Engineering an antibody Fv against ribosomal protein uL29

The target is uL29, a protein of the large ribosomal subunit, from Myxococcota. Its site spans helical segments and an intervening loop, with hydrophobic side chains set among charged and polar ones.

Target sequence: MKATEIRERSDAELVELENELRDQLIRLSVAKATQRIGNTAQLSRIRRDIARVKTVARERQLGFEGGRRPEASSEEVNS

Starting Fv: VH: EVTLKESGPALVKPTQTLTLTCTFSGFSLDSAVVGVGWIRQPPGKALEWLANIWGEDFESYNPSLKNRLTISKDTSKNQVVLTMTNMDPVDTATYYCARVRAGRFNVWGQGTMVTVSS VL: DIQMTQSPSSLSASVGDRVTITCLASEDISNRLAWYQQKPGKAPKLLIYAASTLQSGVPSRFSGSGSGTDYTLTISSLQPEDFATYYCQQYLSFLPTFGGGTKVEIK

Here is the predicted structure of the unmutated complex.
Amino acid sequence: MKATEIRERSDAELVELENELRDQLIRLSVAKATQRIGNTAQLSRIRRDIARVKTVARERQLGFEGGRRPEASSEEVNS
Amino acid sequence: EVTLKESGPALVKPTQTLTLTCTFSGFSLDSAVVGVGWIRQPPGKALEWLANIWGEDFESYNPSLKNRLTISKDTSKNQVVLTMTNMDPVDTATYYCARVRAGRFNVWGQGTMVTVSS
Amino acid sequence: DIQMTQSPSSLSASVGDRVTITCLASEDISNRLAWYQQKPGKAPKLLIYAASTLQSGVPSRFSGSGSGTDYTLTISSLQPEDFATYYCQQYLSFLPTFGGGTKVEIK
């Protein structure tokens, strides 16, 4: 997943995306144990995507890089 | 808008190979959390999962059928293809493709009925 | 394989009734459970995922609960459009399995 695609997501979408990537990592681990599906490249790519999502979320917390911060413009638009 | 549509033959003879194509739009197979899966349903019976494929060419198969199934993708055409060998009358079912989100099927095609008979 | 046992296989109910459908997994699935609604001649529709999270656009009269091996779909006040067959599905592993279905009919 490209970093530009991650940066286009809202804060709520980044939280959901991280949770889904971690859940997929768990499912791959279970599949490896039961189906002998062992592909370390797939696991490494999921871990990399998690790290990228966390990096973008951290940058927004610190106000760096064009990460989107929710603005109080009209109620309920966001968040 | 996310859509999926199944295409393939309505009638197949026993022992033949079934090839089904899922054509989708509104999303890409470009991450480990988004995929396409195939599920079938014999008339009046429960849903049975067949196979999944994700954006990194990771795939999984129903263990009861894995020797008969192949799933592949053509990202240039937004298509996923399921091949099932050695068809039998018990394989008569409606076949669905669906978008996989992590492990759940959140958008489904309309299904295509495949009848296996002489 | 993780087996999903769904009960009852069918039930009859009236509009306004509270309906409860149970799904039992053969091992702990850690809330990786989805519920689907299917009307005759139509594809299934996702209602609930992660055991209790309502899919967008699904009415709030639907709810999911449970943990471990025991999960429940509840319809708090049955409506005419809710007469359908309901399926549970586990997604703990890459080998998802469905329950046998519960047909909800008008009494």

Structures and binding effects here all come from a prediction model, so they are plausible estimates rather than measurements. Binder residues carry H: (heavy chain) or L: (light chain), and target residues have no prefix. Numbering is sequential along each chain.

In the starting complex, CDR-H1 lies against E20, L21, Q24 and I46, while CDR-H2 meets Q24, L28, Q42 and R45. Arginines in CDR-H3 and CDR-L1 pair with E20 and D23, respectively, and L:F94 in CDR-L3 covers R27, L28 and A31. Each mutant is made from and compared with the reference, the best design so far, initially this starting Fv.

1. L:Y91→Q with L:L92→D is predicted to impair binding. Both original CDR-L3 residues only graze R27, yet the mutant cannot be placed reliably on the target. Such light contacts do not explain the loss, although the larger, more hydrophobic originals may help shape the loop.

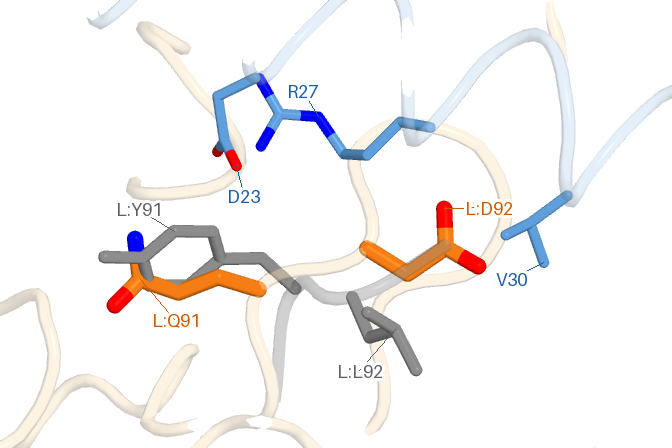
L:Y91→Q and L:L92→D are overlaid on the reference pose, with old side chains gray, new ones orange, and target D23, R27 and V30 blue. Only one of the repeated predictions is pictured each time, with dashes for its possible hydrogen bonds; the text counts only contacts that most of the models share.

2. H:A32→N with H:R104→N ranks worse than the reference. H:A32 in CDR-H1 touches I46 and makes a backbone hydrogen bond to Q24, while H:R104 in CDR-H3 pairs with E20. The mutant's binding position is uncertain. A polar amide beside I46, the missing positive charge, or both could be responsible.

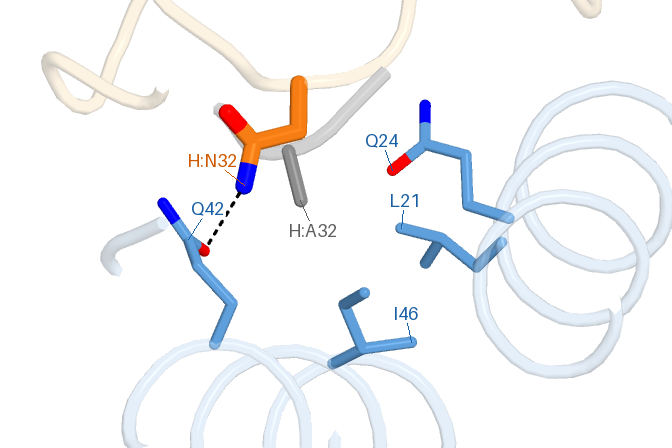
H:A32→N is shown with L21, Q24, Q42 and I46.

3. H:D30→K with H:G103→T is expected to hurt. H:D30 sits near the similarly charged E5, so lysine looks attractive, and H:G103 merely brushes R27. However, no dependable complex emerges. One possibility is that CDR-H3 needs the backbone freedom of glycine, which branched threonine restricts.

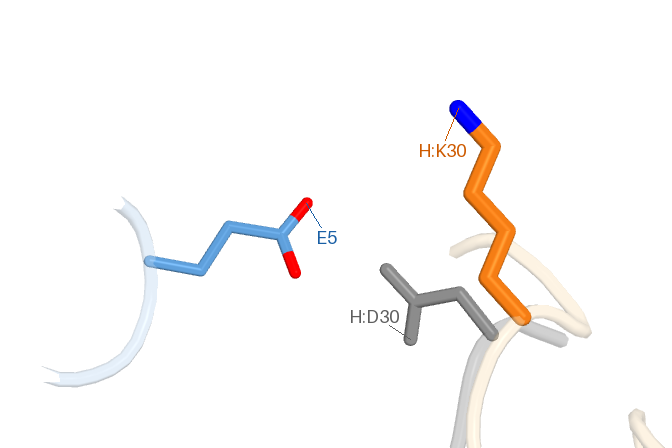
H:D30→K is overlaid on the reference pose beside E5.

4. H:A32→L with L:P96→D is predicted to improve binding. Leucine keeps the backbone bond to Q24 and extends the packing from I46 to Q42 and R45, although H:R101 loses its packing against E20. Neither residue at L:96 makes a consistent target contact at this stage. Better filling by leucine is thus a plausible cause, though the changes are not separated. Both pass into the new reference.

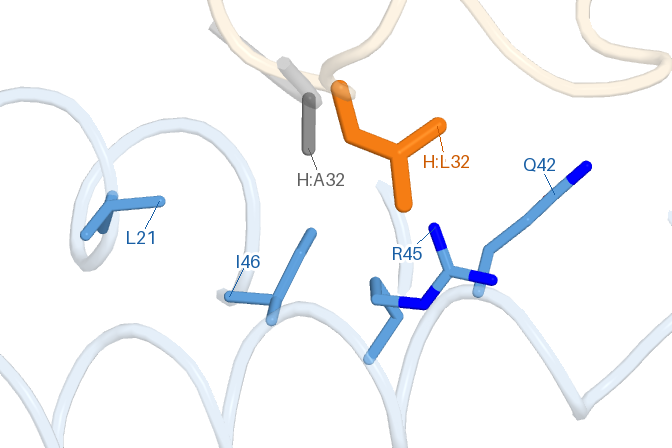
H:A32→L is shown with L21, Q42, R45 and I46.

5. H:V33→I with H:F58→L scores far above the reference. Isoleucine, one carbon larger, adds Q24 to valine's contacts with E20 and L21. In CDR-H2, leucine keeps L28 but gives up I37 and Q42, and L:F94 now reaches I37. Removing the ring at H:58 may let neighboring side chains fit better. This mutant becomes the reference.

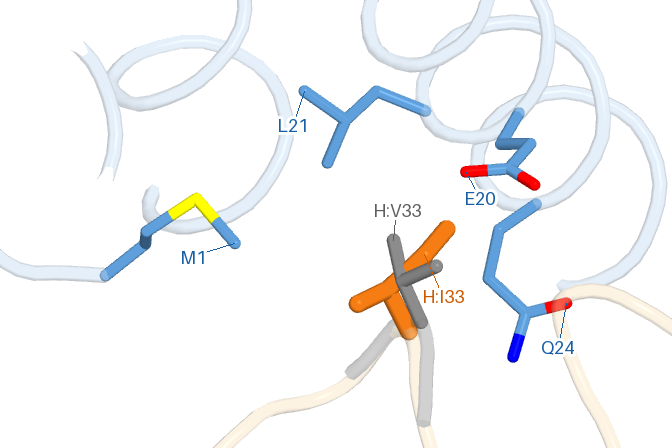
H:V33→I is shown with M1, E20, L21 and Q24.

6. H:E56→D with L:Y91→W is predicted to be strongly damaging. Aspartate retains the salt bridge to R45 and gains contact with Q42. Tryptophan keeps the backbone bond to R27, packs against that residue and hydrogen-bonds to D23. These contacts do not account for the result: a busier interface need not rank better.

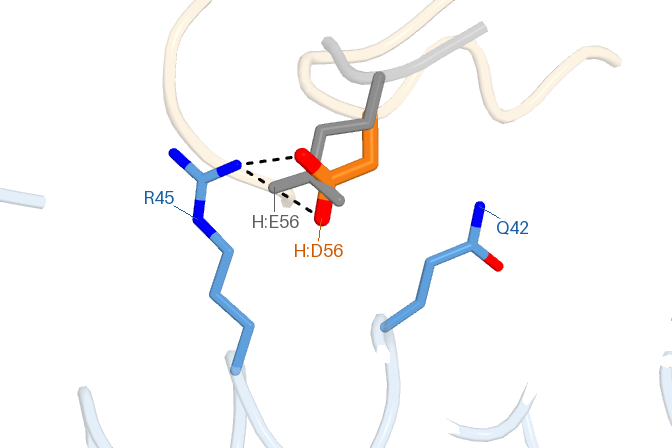
H:E56→D is shown beside Q42 and R45.

7. L:Y91→R with L:F94→Y ranks far worse. The backbone bond from L:91 to R27 survives, but where L:F94 covers R27, L28, A31 and I37, tyrosine retains only A31. Framework residue L:Y49 also stops packing against E16. The added hydroxyl may suit this largely hydrophobic patch poorly, and the new arginine may be repelled by R27.

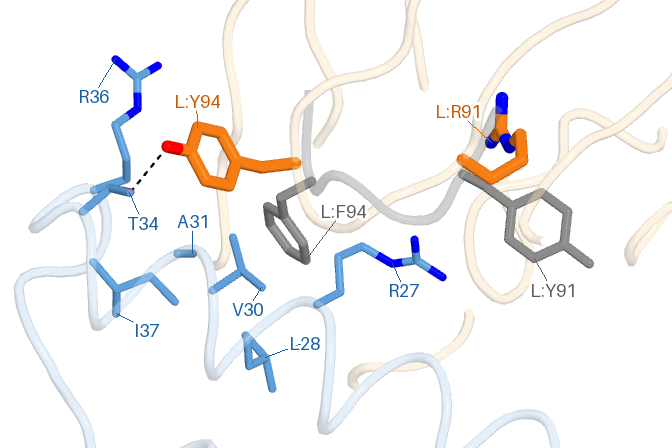
L:Y91→R and L:F94→Y appear with target residues including R27, L28, A31 and I37.

8. H:W54→F with H:E59→K is predicted to be advantageous. In CDR-H2, the smaller ring still rests on Q24, and H:59 only skims I37 with either charge. Elsewhere, H:R104 switches its salt bridge from E20 to D23. Phenylalanine may allow a better fit around Q24, though the direct contacts give little explanation. Both changes are carried forward in the new reference.

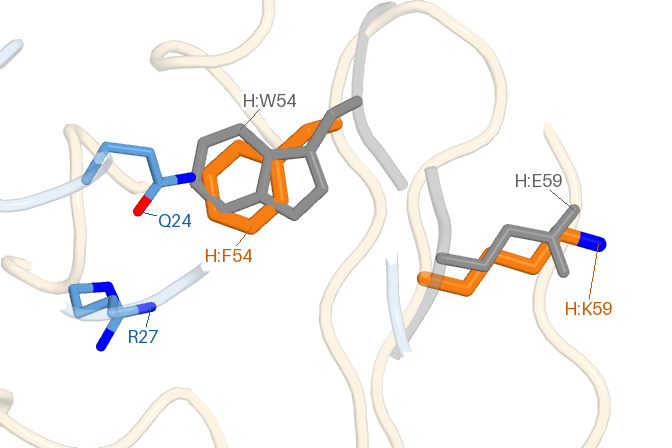
H:W54→F and H:E59→K are shown with Q24 and R27.

9. H:L32→H with H:A102→Y scores far below the reference. H:L32 lies against Q42 and I46, while H:A102 in CDR-H3 fits against E20 and Q24 and makes a backbone bond to R27. The model finds no convincing placement for the mutant. Tyrosine may be too bulky for alanine's space, and histidine too polar beside I46.

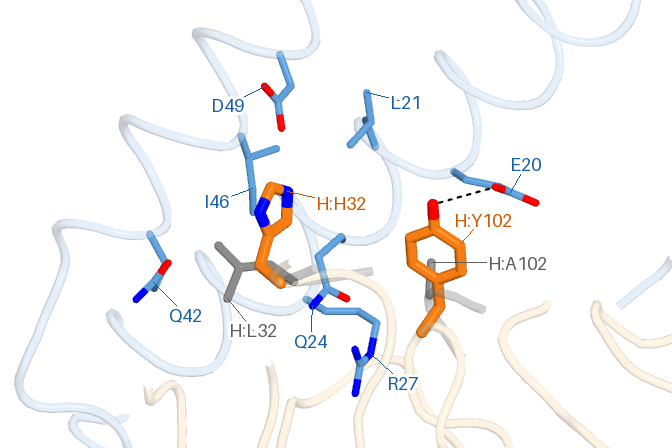
H:L32→H and H:A102→Y appear with target residues including E20, Q24, R27, Q42 and I46.

10. H:L32→V with H:E56→L is expected to hurt greatly. Valine keeps the same partners as leucine at H:32. At H:56, leucine packs against R45 and gains a backbone bond to Q42, but cannot form glutamate's salt bridge. L:F94 also loses I37, and L:L95 moves from Q35 to R36. The missing charge pair is a likely contributor.

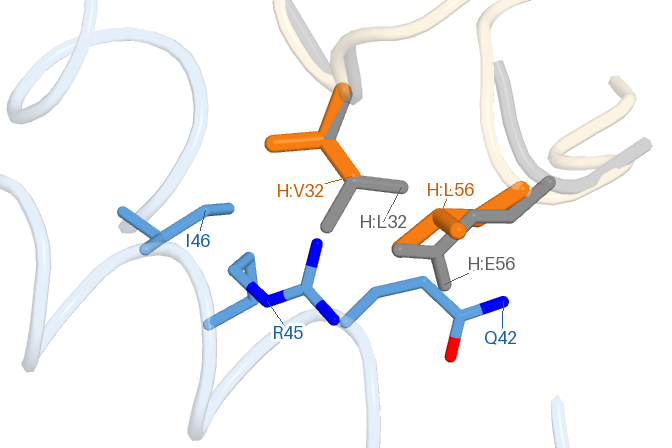
H:L32→V and H:E56→L are shown with Q42, R45 and I46.

11. L:S93→F with L:F94→W is predicted to impair binding severely. The backbone bond from L:93 to R27 persists, with no added packing from the new ring. Tryptophan keeps R27, L28 and A31 but loses I37, while L:L95 leaves Q35 and H:A102 leaves Q24. Adjacent bulky rings may prevent CDR-L3 from settling against the target.

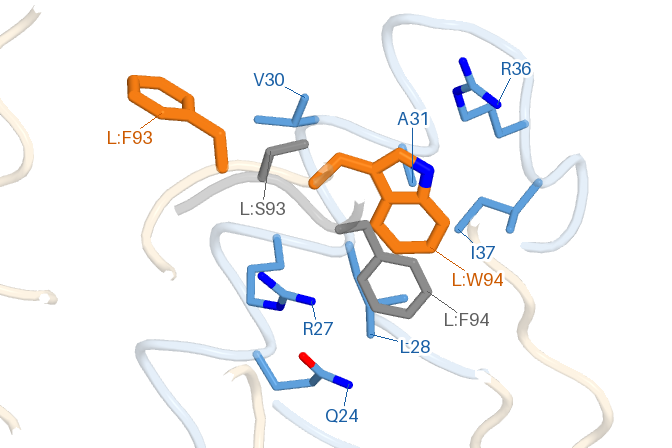
L:S93→F and L:F94→W appear with target residues including R27, L28, A31 and I37.

12. H:A102→V with L:F94→M ranks worse. Valine adds packing against D23 and R27, but methionine lacks phenylalanine's contact with L28, and H:F54 parts from Q24. A flexible chain may cover the hydrophobic patch less well than a flat ring, or valine's extra bulk may displace its neighbors.

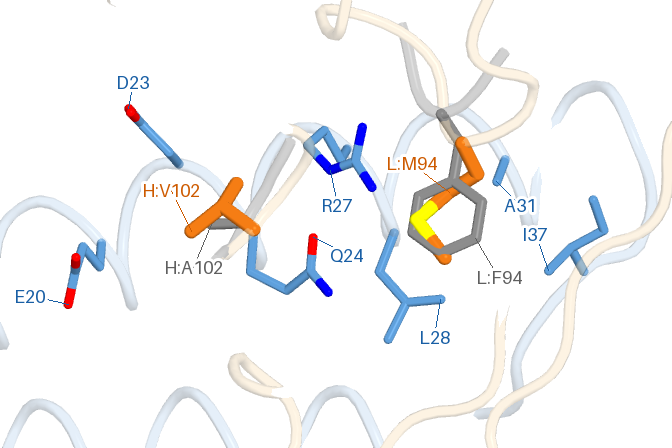
H:A102→V and L:F94→M appear with target residues including D23, Q24, R27 and L28.

13. H:G103→Q with L:F94→D is predicted to be highly damaging. Glutamine packs against R27, which glycine hardly reaches. Aspartate stays on R27 and pairs with R36 but abandons L28, A31 and I37, while H:F54 and H:A102 lose Q24. The new salt bridge apparently cannot make up for the lost packing.

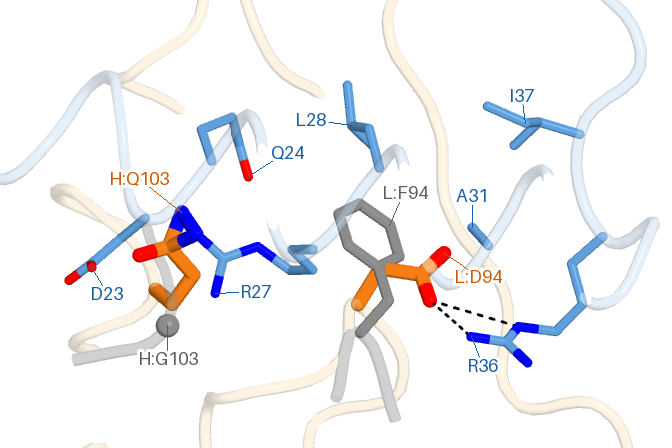
H:G103→Q and L:F94→D appear with target residues including R27, L28, A31, R36 and I37.

14. H:L32→F with H:F54→W scores far below the reference. Phenylalanine keeps leucine's contacts and adds R45, whereas the restored tryptophan scarcely meets Q24, and L:Y49 loses its packing against E16. Since tryptophan does pack against Q24 in earlier designs, crowding from enlarging both residues together is a reasonable inference.

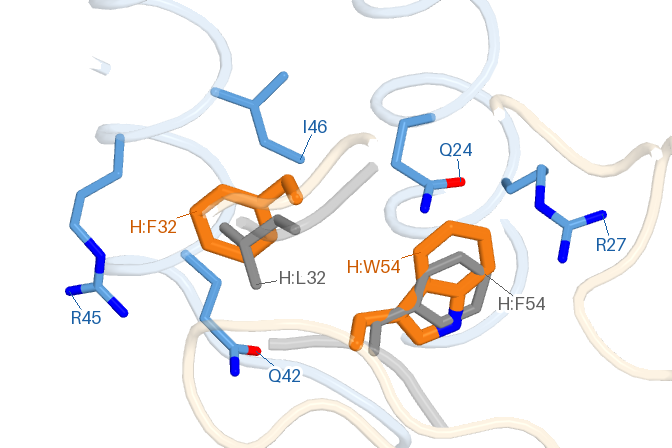
H:L32→F and H:F54→W appear with target residues including Q24, Q42, R45 and I46.

15. L:R32→T with L:F94→H ranks far worse. Threonine removes the CDR-L1 charge that pairs with D23, and histidine puts a more polar ring at the position facing L28, A31 and I37. With the mutant's placement unresolved, the loss could reflect either change or both.

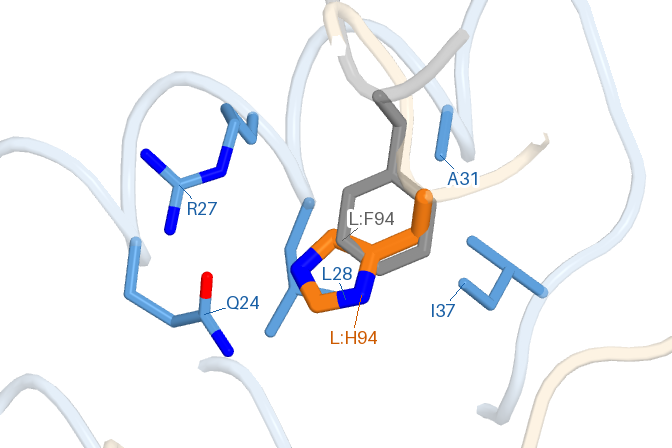
L:F94→H is shown with Q24, R27, L28, A31 and I37.

16. H:L32→Y with H:E56→Q is expected to hurt severely. Tyrosine gains hydrogen bonds to R45 and D49, but neutral glutamine exchanges the R45 salt bridge for a backbone bond to Q42. H:I33 and H:A102 also lose Q24. As in mutant 10, the missing charge may matter, though H:32 again changes alongside it.

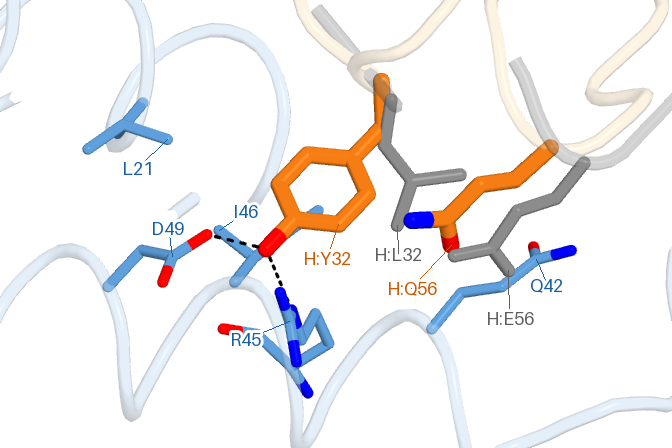
H:L32→Y and H:E56→Q appear with target residues including Q42, R45, I46 and D49.

17. H:I33→V with H:K59→E is predicted to be tolerated, ranking about level with the reference, which is retained. Valine keeps E20 and L21 but loses Q24, H:59 still only skims I37, and H:D30 comes near E5. Both changes restore starting residues. Unless their effects cancel, this suggests that mutants 5 and 8 owe more to H:F58→L and H:W54→F.

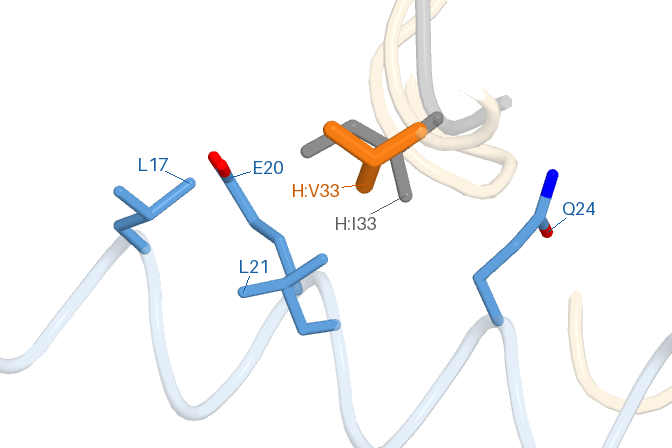
H:I33→V is shown with L17, E20, L21 and Q24.

18. H:A102→D with L:L95→I is predicted to impair binding greatly. Aspartate forms a salt bridge with R27, but loses alanine's packing against E20 and Q24 and sits close to the negative D23. H:R104 no longer pairs with D23, and isoleucine at L:95 contacts R36 instead of Q35. Charge repulsion and disturbed packing plausibly outweigh the new ion pair.

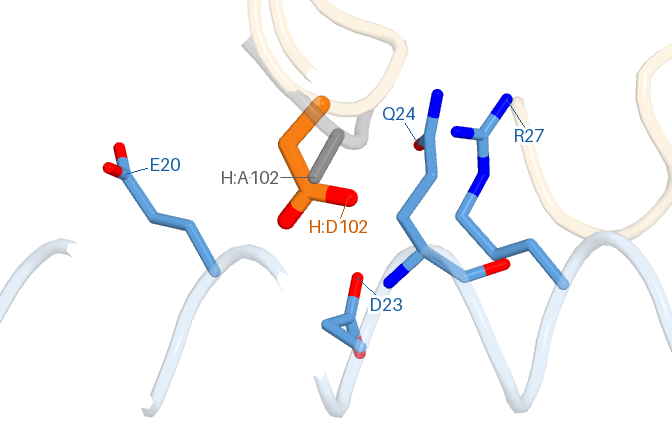
H:A102→D is shown with E20, D23, Q24 and R27.

The best design overall is mutant 8, which ranks far better than the start and has a confidently predicted interface. It carries H:A32→L, H:V33→I, H:W54→F, H:F58→L, H:E59→K and L:P96→D. In this complex L:D96 forms a salt bridge with R27, so it may contribute more than mutant 4 suggests.

Final Fv: VH: EVTLKESGPALVKPTQTLTLTCTFSGFSLDSLIVGVGWIRQPPGKALEWLANIFGEDLKSYNPSLKNRLTISKDTSKNQVVLTMTNMDPVDTATYYCARVRAGRFNVWGQGTMVTVSS VL: DIQMTQSPSSLSASVGDRVTITCLASEDISNRLAWYQQKPGKAPKLLIYAASTLQSGVPSRFSGSGSGTDYTLTISSLQPEDFATYYCQQYLSFLDTFGGGTKVEIK

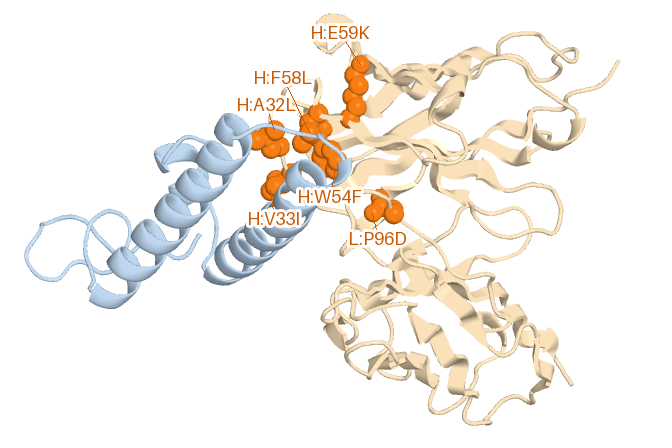
The final complex shows the target in pale blue and the binder in pale orange, with side chains that differ from the start as orange spheres.

Against this target, the predictions favor moderately sized hydrophobic side chains: leucine at H:32 against Q42 and I46, isoleucine or valine at H:33 against E20 and L21, phenylalanine at H:54 on Q24, and leucine at H:58 on L28. They also favor phenylalanine at L:94, spanning R27, L28, A31 and I37. Every mutant replacing it ranks worse, although each carries a second change.

Around this packing, the predictions favor complementary charges, with H:E56 facing R45, L:D96 facing R27, and H:R101, H:R104 and L:R32 facing the acidic E20 and D23. R27 also takes backbone hydrogen bonds from H:A102, L:Y91 and L:S93, and small residues appear preferable at H:102 and H:103.

As far as paired changes can show, the things to avoid are rings at H:32, extra bulk or negative charge at H:102, polar or oversized replacements at L:94, and removal of the charges that form salt bridges. Added contacts alone are a poor guide, especially when they come at the expense of packing on Q24, L28 or I37.